# Designing an antibody against a streptococcal ACT domain protein

How can a binder grip a surface crowded with carboxylates? Burying them costs hydration, which hydrogen bonds or opposite charges must repay. This site on an ACT domain-containing protein from Streptococcus mixes acidic side chains with a helix face and exposed strand backbone.

Target: MEKTTFFSSGQTVRHLVIDLPKDRKDEKLIRHILHQFCRDIELVSLKSGHSGEHLTLTYQIDLNSDDDDVLLTDELVKHIADIDISMTKLAKKKKNL

Starting antibody Fv: VH: QVQLVQSGAEVKKPGSSVKVSCKASGGSISNTRISWVRQAPGQGLEWMGWIIPSSGETNYAQKFQGRVIITADESSNTAYMELNSLKSEDTAVYYCAKEGRYRITPDGIIQPDGFAIWGQGTMVTVSS VL: DIVLTQTPLSLPVSLGDQASISCRSSQSLLHSDGNNRLHWYLQKPGQSPKLLIYKASNRASGVPDRFSGSGSGTDFTLKISRVEAEDLGVYFCSQSLNRYIITFGAGTKLELK

Structure prediction before any mutation:
Amino acid sequence: MEKTTFFSSGQTVRHLVIDLPKDRKDEKLIRHILHQFCRDIELVSLKSGHSGEHLTLTYQIDLNSDDDDVLLTDELVKHIADIDISMTKLAKKKKNL
Amino acid sequence: QVQLVQSGAEVKKPGSSVKVSCKASGGSISNTRISWVRQAPGQGLEWMGWIIPSSGETNYAQKFQGRVIITADESSNTAYMELNSLKSEDTAVYYCAKEGRYRITPDGIIQPDGFAIWGQGTMVTVSS
Amino acid sequence: DIVLTQTPLSLPVSLGDQASISCRSSQSLLHSDGNNRLHWYLQKPGQSPKLLIYKASNRASGVPDRFSGSGSGTDFTLKISRVEAEDLGVYFCSQSLNRYIITFGAGTKLELK
Repeated sequence: MEKTTFFSSGQTVRHLVIDLPKDRKDEKLIRHILHQFCRDIELVSLKSGHSGEHLTLTYQIDLNSDDDDVLLTDELVKHIADIDISMTKLAKKKKNL
Repeated sequence: QVQLVQSGAEVKKPGSSVKVSCKASGGSISNTRISWVRQAPGQGLEWMGWIIPSSGETNYAQKFQGRVIITADESSNTAYMELNSLKSEDTAVYYCAKEGRYRITPDGIIQPDGFAIWGQGTMVTVSS
Repeated sequence: DIVLTQTPLSLPVSLGDQASISCRSSQSLLHSDGNNRLHWYLQKPGQSPKLLIYKASNRASGVPDRFSGSGSGTDFTLKISRVEAEDLGVYFCSQSLNRYIITFGAGTKLELK
């Protein structure tokens, strides 16, 4: 079966943008942390910013729970120095909620 | 929630050095940039450099390269700025500052950029 | 280095006036994450600077809604819809485009006529 509610209910899907130093070793740690809170993770793009000094990582993720967005953010900030995070809701089409 | 408290005012002679401390409470500074910014009397703000305490990584404004040393001690949650070979033009208020915590909005989470948290400032006077 | 040019350098006002302060950057401050890395501070006499607006248009915690920031790329504006006595002081813009080098504008003094 699968679920008709799959690709999620829409409420747990996020567009996650991370700006971090050019050291790609952090990307593996980021993915490890994402796996703790997300049932689906897709790296959408990786862009080199400013003369190659920073990397911007864009993910589309599906959180295990709506409430995990703050917990995931706290964990990323706790373990990755100098990280800048923006996380927005991706699927907002709702009938007057 | 994080507060930054700096060491007291100092009077120094030309050619000497000064070391200003910036102690944080209410949260760890280990994984954040701690910047030092100075302001000469009647003048604007001048960024000097930053440190990331957990890695020890620093970056300095070119004007201060070779004269400023920024350090941190994670165990005491304190950052330091040392300025060497002082001149009368180094007379200024020296601030430490850091970025704030990310914000939760109805549309998601955004990291504030810019210095949301400042120390009270330390006056350093350099006179003969 | 990215140079920020503020105008005017002095802005005399009466209480209740609308005030508008400009900050122009020598290069675009639009970051690859979609945010403009331009921030505004107010420094009152004898005090540390206080963050008002971050990433061009976001009010910092506790900042009244009479403050608004706008602009993109190289041209940015801070507006105060109705100036109050507590708003007097020096306003600085600042940029953090790459977060490695920070620069400030020279400041705009908001003062009573």

HC and LC mark the binder's heavy and light chains, each numbered sequentially. All structures and shifts in binding here are predictions, not measurements. Each variant is built on the current lead, and its changes are kept only if it comes out ahead.

## LC Arg37Leu and Asn98Thr

Problem: What do leucine in CDR-L1 and threonine in CDR-L3 do?

Solution: The variant comes out behind in the prediction, with no reliable pose. LC Arg37 pairs with target Asp84, while LC Asn98 only grazes the target. Losing that salt bridge is a plausible cause.

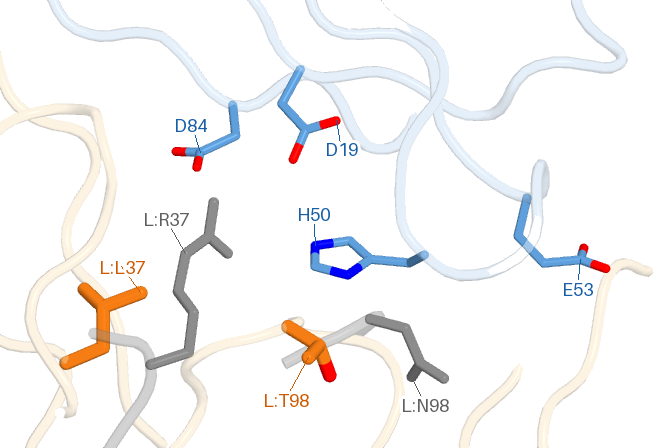
LC Arg37Leu and Asn98Thr (old side chains gray, new orange) near target Glu53 and Asp84 (blue). Dashes in these pictures mark polar contacts in a single prediction; only those that persist from model to model count as bonds in the text.

## HC Ile52Leu, Asp107Tyr and Ile109Val

Problem: What if two isoleucines change shape and an acid becomes aromatic?

Solution: The prediction puts this behind. In the lead, HC Ile52 touches target Asp82, while HC Asp107 and Ile109 bond backbone to backbone with target Lys89 and Met87. The new pose is uncertain, leaving the cause open.

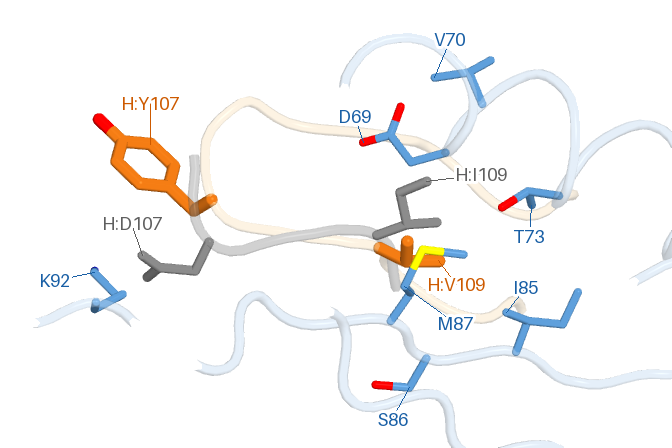
HC Ile109Val and Asp107Tyr, overlaid on the lead's pose, near target Val70 and Met87.

## LC Asp33Lys and Tyr100Ile

Problem: How does a charge reversal fare alongside a ring's removal?

Solution: It falls behind, without a trustworthy pose. Lysine might relieve repulsion between LC Asp33 and target Asp84, but LC Tyr100's packing against target Glu53 may suffer.

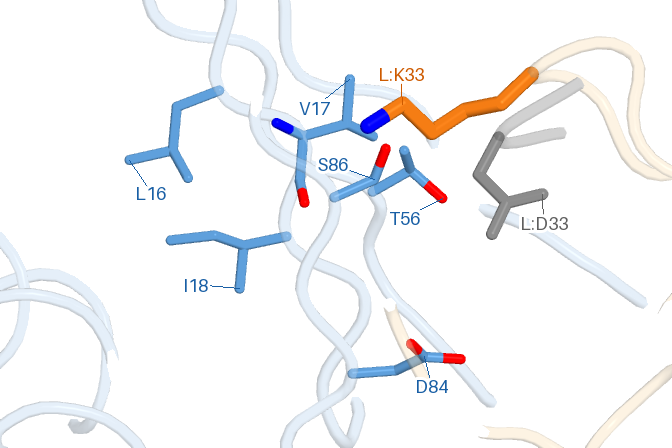
LC Asp33Lys, overlaid on the lead's pose, near target Asp84.

## HC Ile109Thr and Gln111His, LC Asp33Asn

Problem: What follows from two CDR-H3 changes and a neutralized CDR-L1 acid?

Solution: This variant trails in the prediction and cannot be placed reliably. HC Ile109 rests against target Asp69, Val70 and Thr73, and HC Gln111 against Asp84. Disturbing them may outweigh any relief from repulsion.

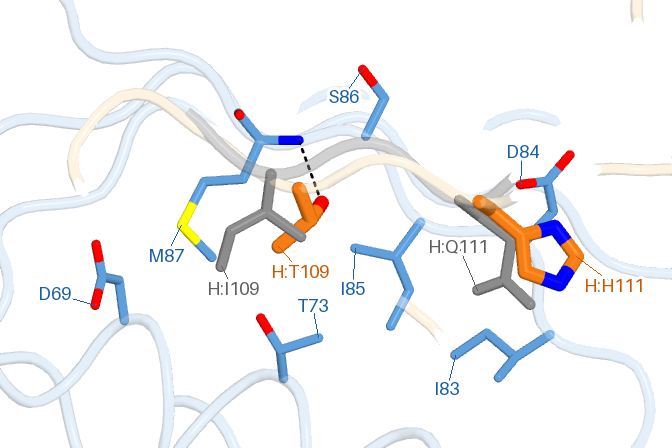
HC Ile109Thr and Gln111His near target Thr73, Asp84 and Ile85.

## HC Asn31Tyr, LC Arg99Tyr

Problem: Do tyrosines suit CDR-H1 and CDR-L3?

Solution: Together they come out behind, with uncertain geometry. HC Asn31 hydrogen-bonds to target Lys78's backbone, and LC Arg99 bridges target Asp19 and Asp82. Neutral tyrosine cannot replace those salt bridges, which probably matters.

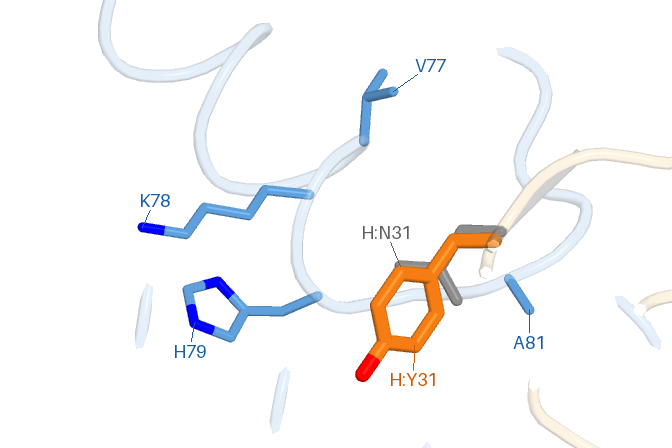
HC Asn31Tyr, overlaid on the lead's pose, near target Lys78 and Ala81.

## HC Ile52Asp, LC Leu97Glu

Problem: What if two hydrophobic residues become acids?

Solution: The result is behind the current lead, its pose unresolved. LC Leu97 has no steady contact, but aspartate at HC 52 would face target Asp82 and could repel it.

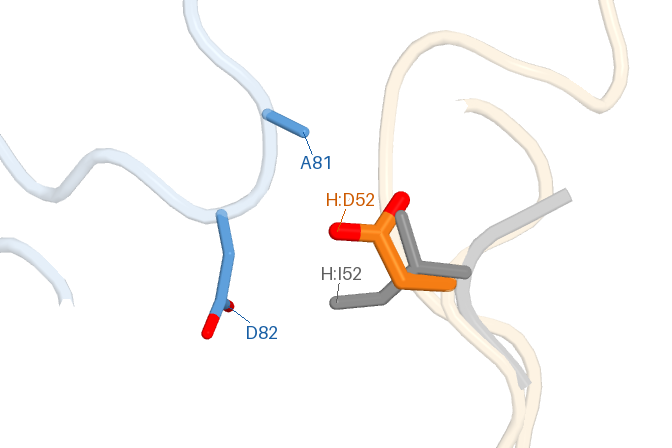
HC Ile52Asp, overlaid on the lead's pose, near target Ala81 and Asp82.

## HC Ile104Arg and Ile109Pro, LC Lys55Arg

Problem: How do two arginines and a proline fare?

Solution: They land behind, with no dependable pose. Both HC isoleucines cover target Val70, and LC Lys55 pairs with target Asp84. Proline lacks an amide hydrogen and might disrupt backbone pairing with target Met87.

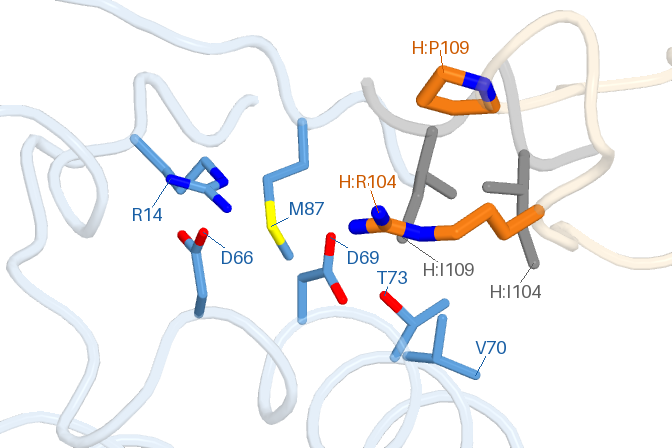
HC Ile104Arg and Ile109Pro, overlaid on the lead's pose, near target Val70 and Met87.

## HC Tyr102Ala, LC Asn98Thr

Problem: What about alanine in CDR-H3 with threonine in CDR-L3?

Solution: The pair comes out behind and has no clear placement. HC Tyr102 lies against the target helix and hydrogen-bonds to its Asp74. Removing that ring probably costs more than altering peripheral LC Asn98.

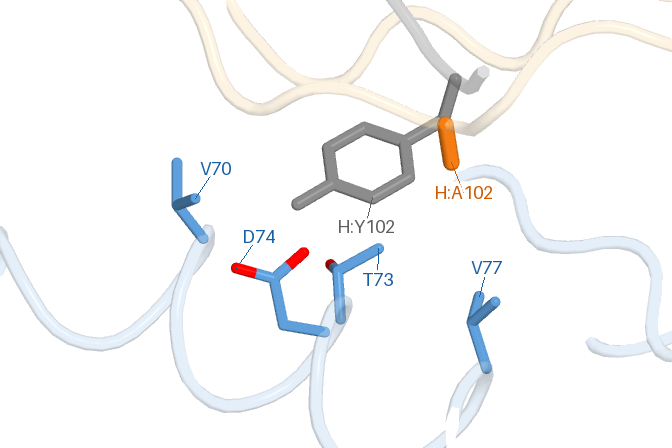
HC Tyr102Ala, overlaid on the lead's pose, near target Val70, Thr73 and Asp74.

## LC Arg37Pro and Leu97Arg

Problem: What if CDR-L1 gives up an arginine and CDR-L3 receives one?

Solution: The prediction leaves this behind, with an unsettled pose. Proline cannot keep the salt bridge to target Asp84 and may distort the loop. The new arginine's effect is unknown.

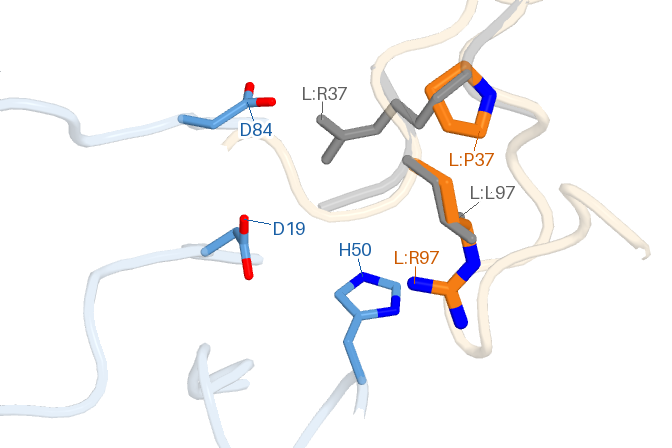
LC Arg37Pro and Leu97Arg, overlaid on the lead's pose, near target His50 and Asp84.

## HC Asn31Trp and Ile52Asn, LC His31Lys

Problem: How does changing three loops at once turn out?

Solution: The variant finishes behind. The original HC residues meet target Lys78, Ala81 and Asp82, while LC His31 hydrogen-bonds to target Asp19. Without a credible new pose, contacts cannot identify the cause.

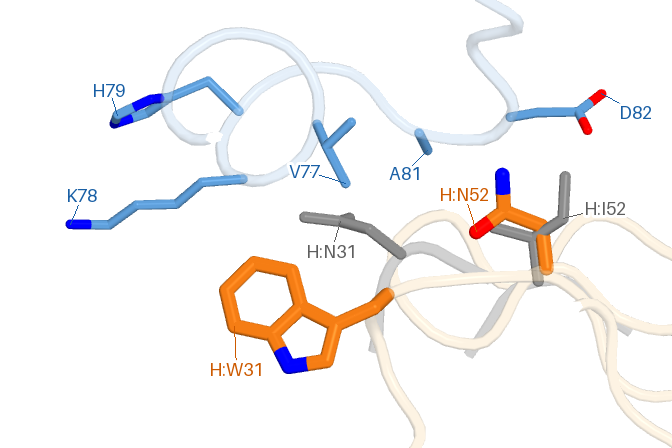
HC Asn31Trp and Ile52Asn, overlaid on the lead's pose, near target Lys78 and Asp82.

## HC Asn31Lys, LC Asn98Ser and Tyr100Arg

Problem: What do two basic residues and a serine do?

Solution: They come out ahead in the prediction, and this becomes the current lead. LC Arg100 retains tyrosine's packing against target Glu53 and adds a salt bridge. LC Ser98 gains a backbone hydrogen bond with target His54. HC Lys31 loses the bond to target Lys78 but reaches His79. Better charge matching may contribute, though no change is tested alone.

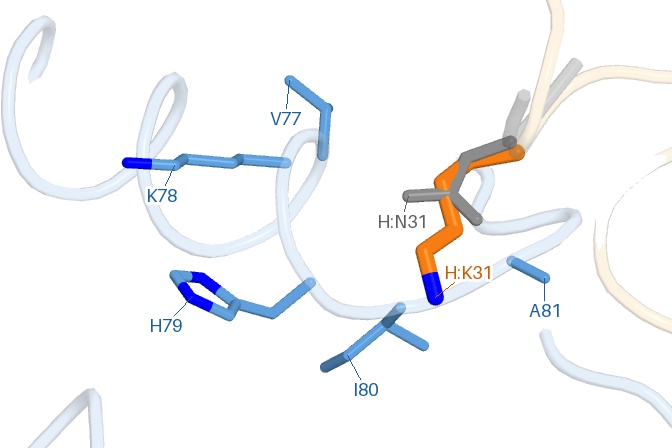
HC Asn31Lys near target Lys78, His79 and Ala81.

## HC Arg33Leu and Ile104Pro

Problem: Do leucine in CDR-H1 and proline in CDR-H3 suit the site?

Solution: This pair falls far behind, without a reliable pose. Leucine forfeits HC Arg33's salt bridge to target Asp82, and proline may bend the loop where HC Ile104 meets target Val70.

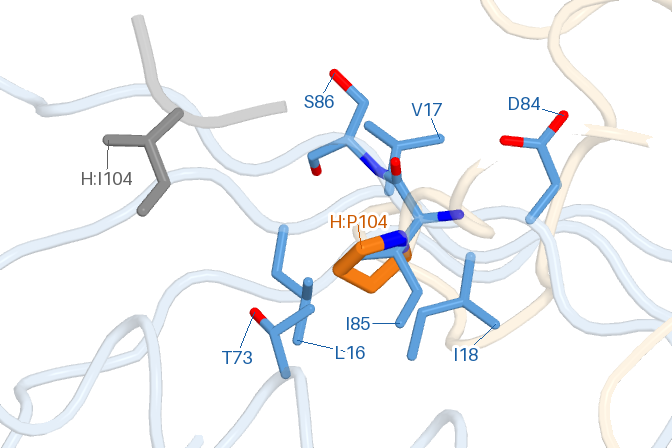
HC Ile104Pro, overlaid on the lead's pose, with target Thr73, Asp84 and Ile85.

## HC Glu99Arg, LC Ser32Thr

Problem: What follows a CDR-H3 charge reversal and an added CDR-L1 methyl?

Solution: The prediction puts them far ahead, and both carry forward. HC Glu99 has no steady contact, whereas arginine pairs with target Asp84 and hydrogen-bonds to Ile83's backbone. LC Thr32 keeps serine's bond to target Thr56. Elsewhere, HC Pro106 gains a backbone bond to target Lys89, and LC Arg37 a salt bridge to Asp19. The reversal seems the likelier contributor, but is not isolated.

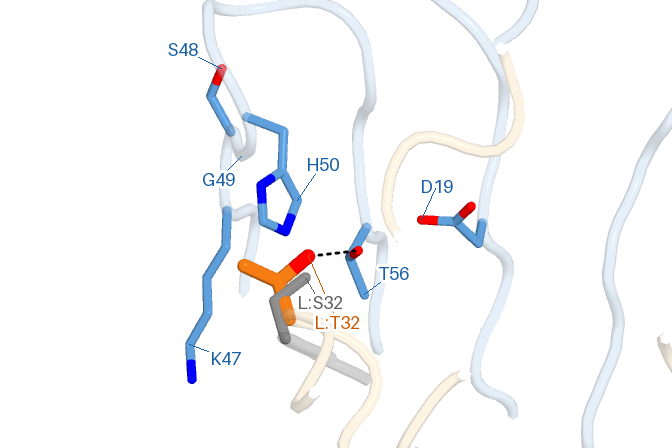
LC Ser32Thr near target Gly49 and Thr56.

## HC Ile109Leu, LC Leu30Trp and Arg100Asn

Problem: How do an isomer swap, a tryptophan and an amide fare?

Solution: They come out behind. HC Leu109 keeps its backbone bond but loses packing against target Asp69 and Val70. LC Asn100 gives up the salt bridge to target Glu53, and LC Trp30, like leucine, makes no lasting contact. Either loss could matter.

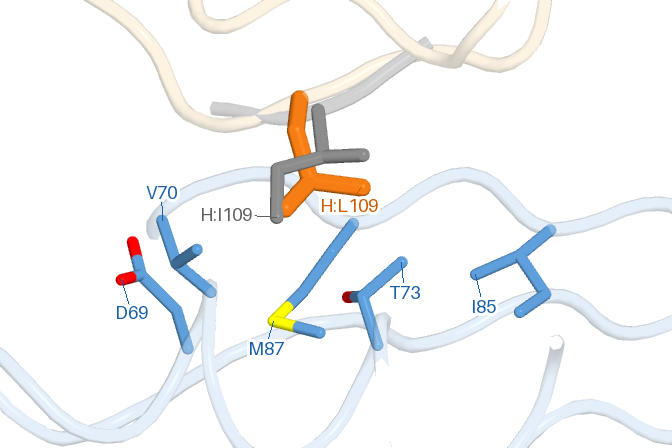
HC Ile109Leu near target Asp69, Val70 and Thr73.

## HC Ile109Thr, LC Thr32Ser and Leu97Tyr

Problem: What if all three positions carry hydroxyls?

Solution: The variant drops far behind in the prediction. HC Thr109 keeps its backbone bond but loses all of isoleucine's packing, suggesting that nonpolar bulk matters here. LC Tyr97 only brushes target His50, where leucine packs, while LC Ser32 still bonds to target Thr56.

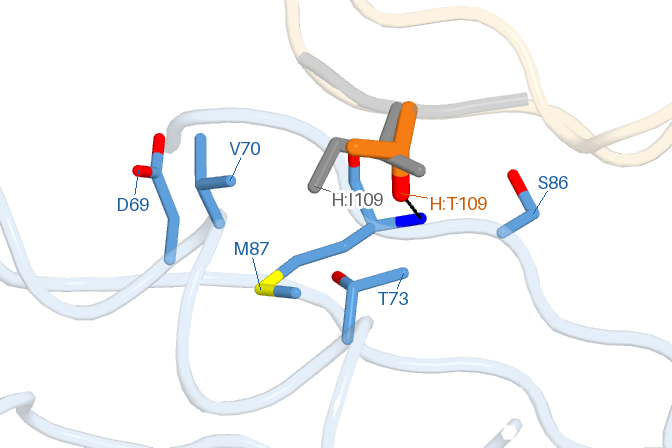
HC Ile109Thr near target Val70, Thr73 and Met87.

## HC Ile52Leu and Ser55Arg

Problem: What do leucine and arginine do in CDR-H2?

Solution: The pair comes out ahead and is kept. HC Leu52 extends its packing from target Asp82 to Ala81. HC Arg55 grazes target Pro21, Lys22 and Ala81, where serine has no steady contact. LC Arg99 gains a hydrogen bond to target His54, while LC Arg37 loses its bridge to Asp19. These mixed shifts only partly explain the result.

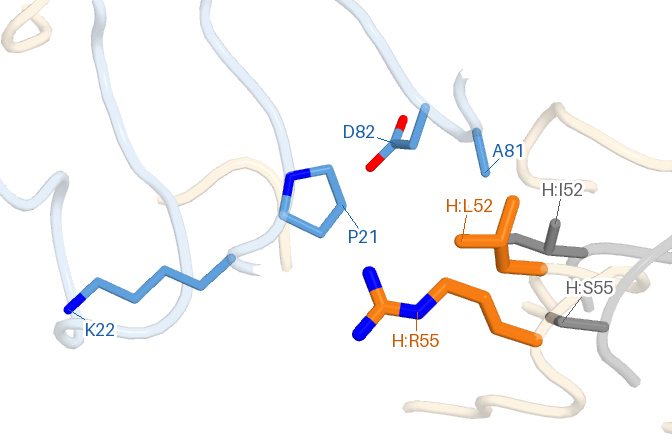
HC Ile52Leu and Ser55Arg near target Pro21, Lys22, Ala81 and Asp82.

## What the target wants

The best design comes out far ahead of the start in the prediction. It carries HC Asn31Lys, Ile52Leu, Ser55Arg and Glu99Arg, with LC Ser32Thr, Asn98Ser and Tyr100Arg.

Final design: VH: QVQLVQSGAEVKKPGSSVKVSCKASGGSISKTRISWVRQAPGQGLEWMGWILPSRGETNYAQKFQGRVIITADESSNTAYMELNSLKSEDTAVYYCAKRGRYRITPDGIIQPDGFAIWGQGTMVTVSS VL: DIVLTQTPLSLPVSLGDQASISCRSSQSLLHTDGNNRLHWYLQKPGQSPKLLIYKASNRASGVPDRFSGSGSGTDFTLKISRVEAEDLGVYFCSQSLSRRIITFGAGTKLELK

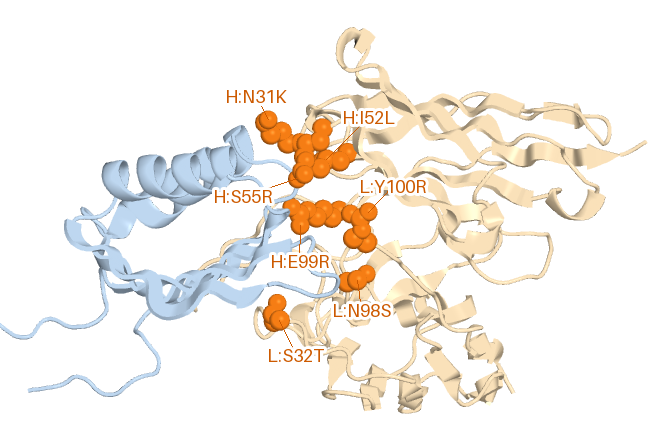
The final complex, with target pale blue, binder pale orange and changed side chains as orange spheres.

The predictions favor positive side chains facing the target's acids: HC Arg99, LC Arg37 and LC Lys55 at Asp84; HC Arg33 at Asp82; LC Arg99 at Asp19 and Asp82; HC Arg101 at Asp74; and LC Arg100 at Glu53.

Along the target helix, they favor aromatic HC Tyr102 and branched, nonpolar HC Ile104 and Ile109, while the backbone of HC 107, 109 and 111 pairs with the neighboring target strand.

Because changes come in groups, individual preferences remain inferences. The predictions argue against removing salt-bridging arginines, adding acid beside target Asp82, shrinking the helix-facing side chains, or putting proline at these contact positions.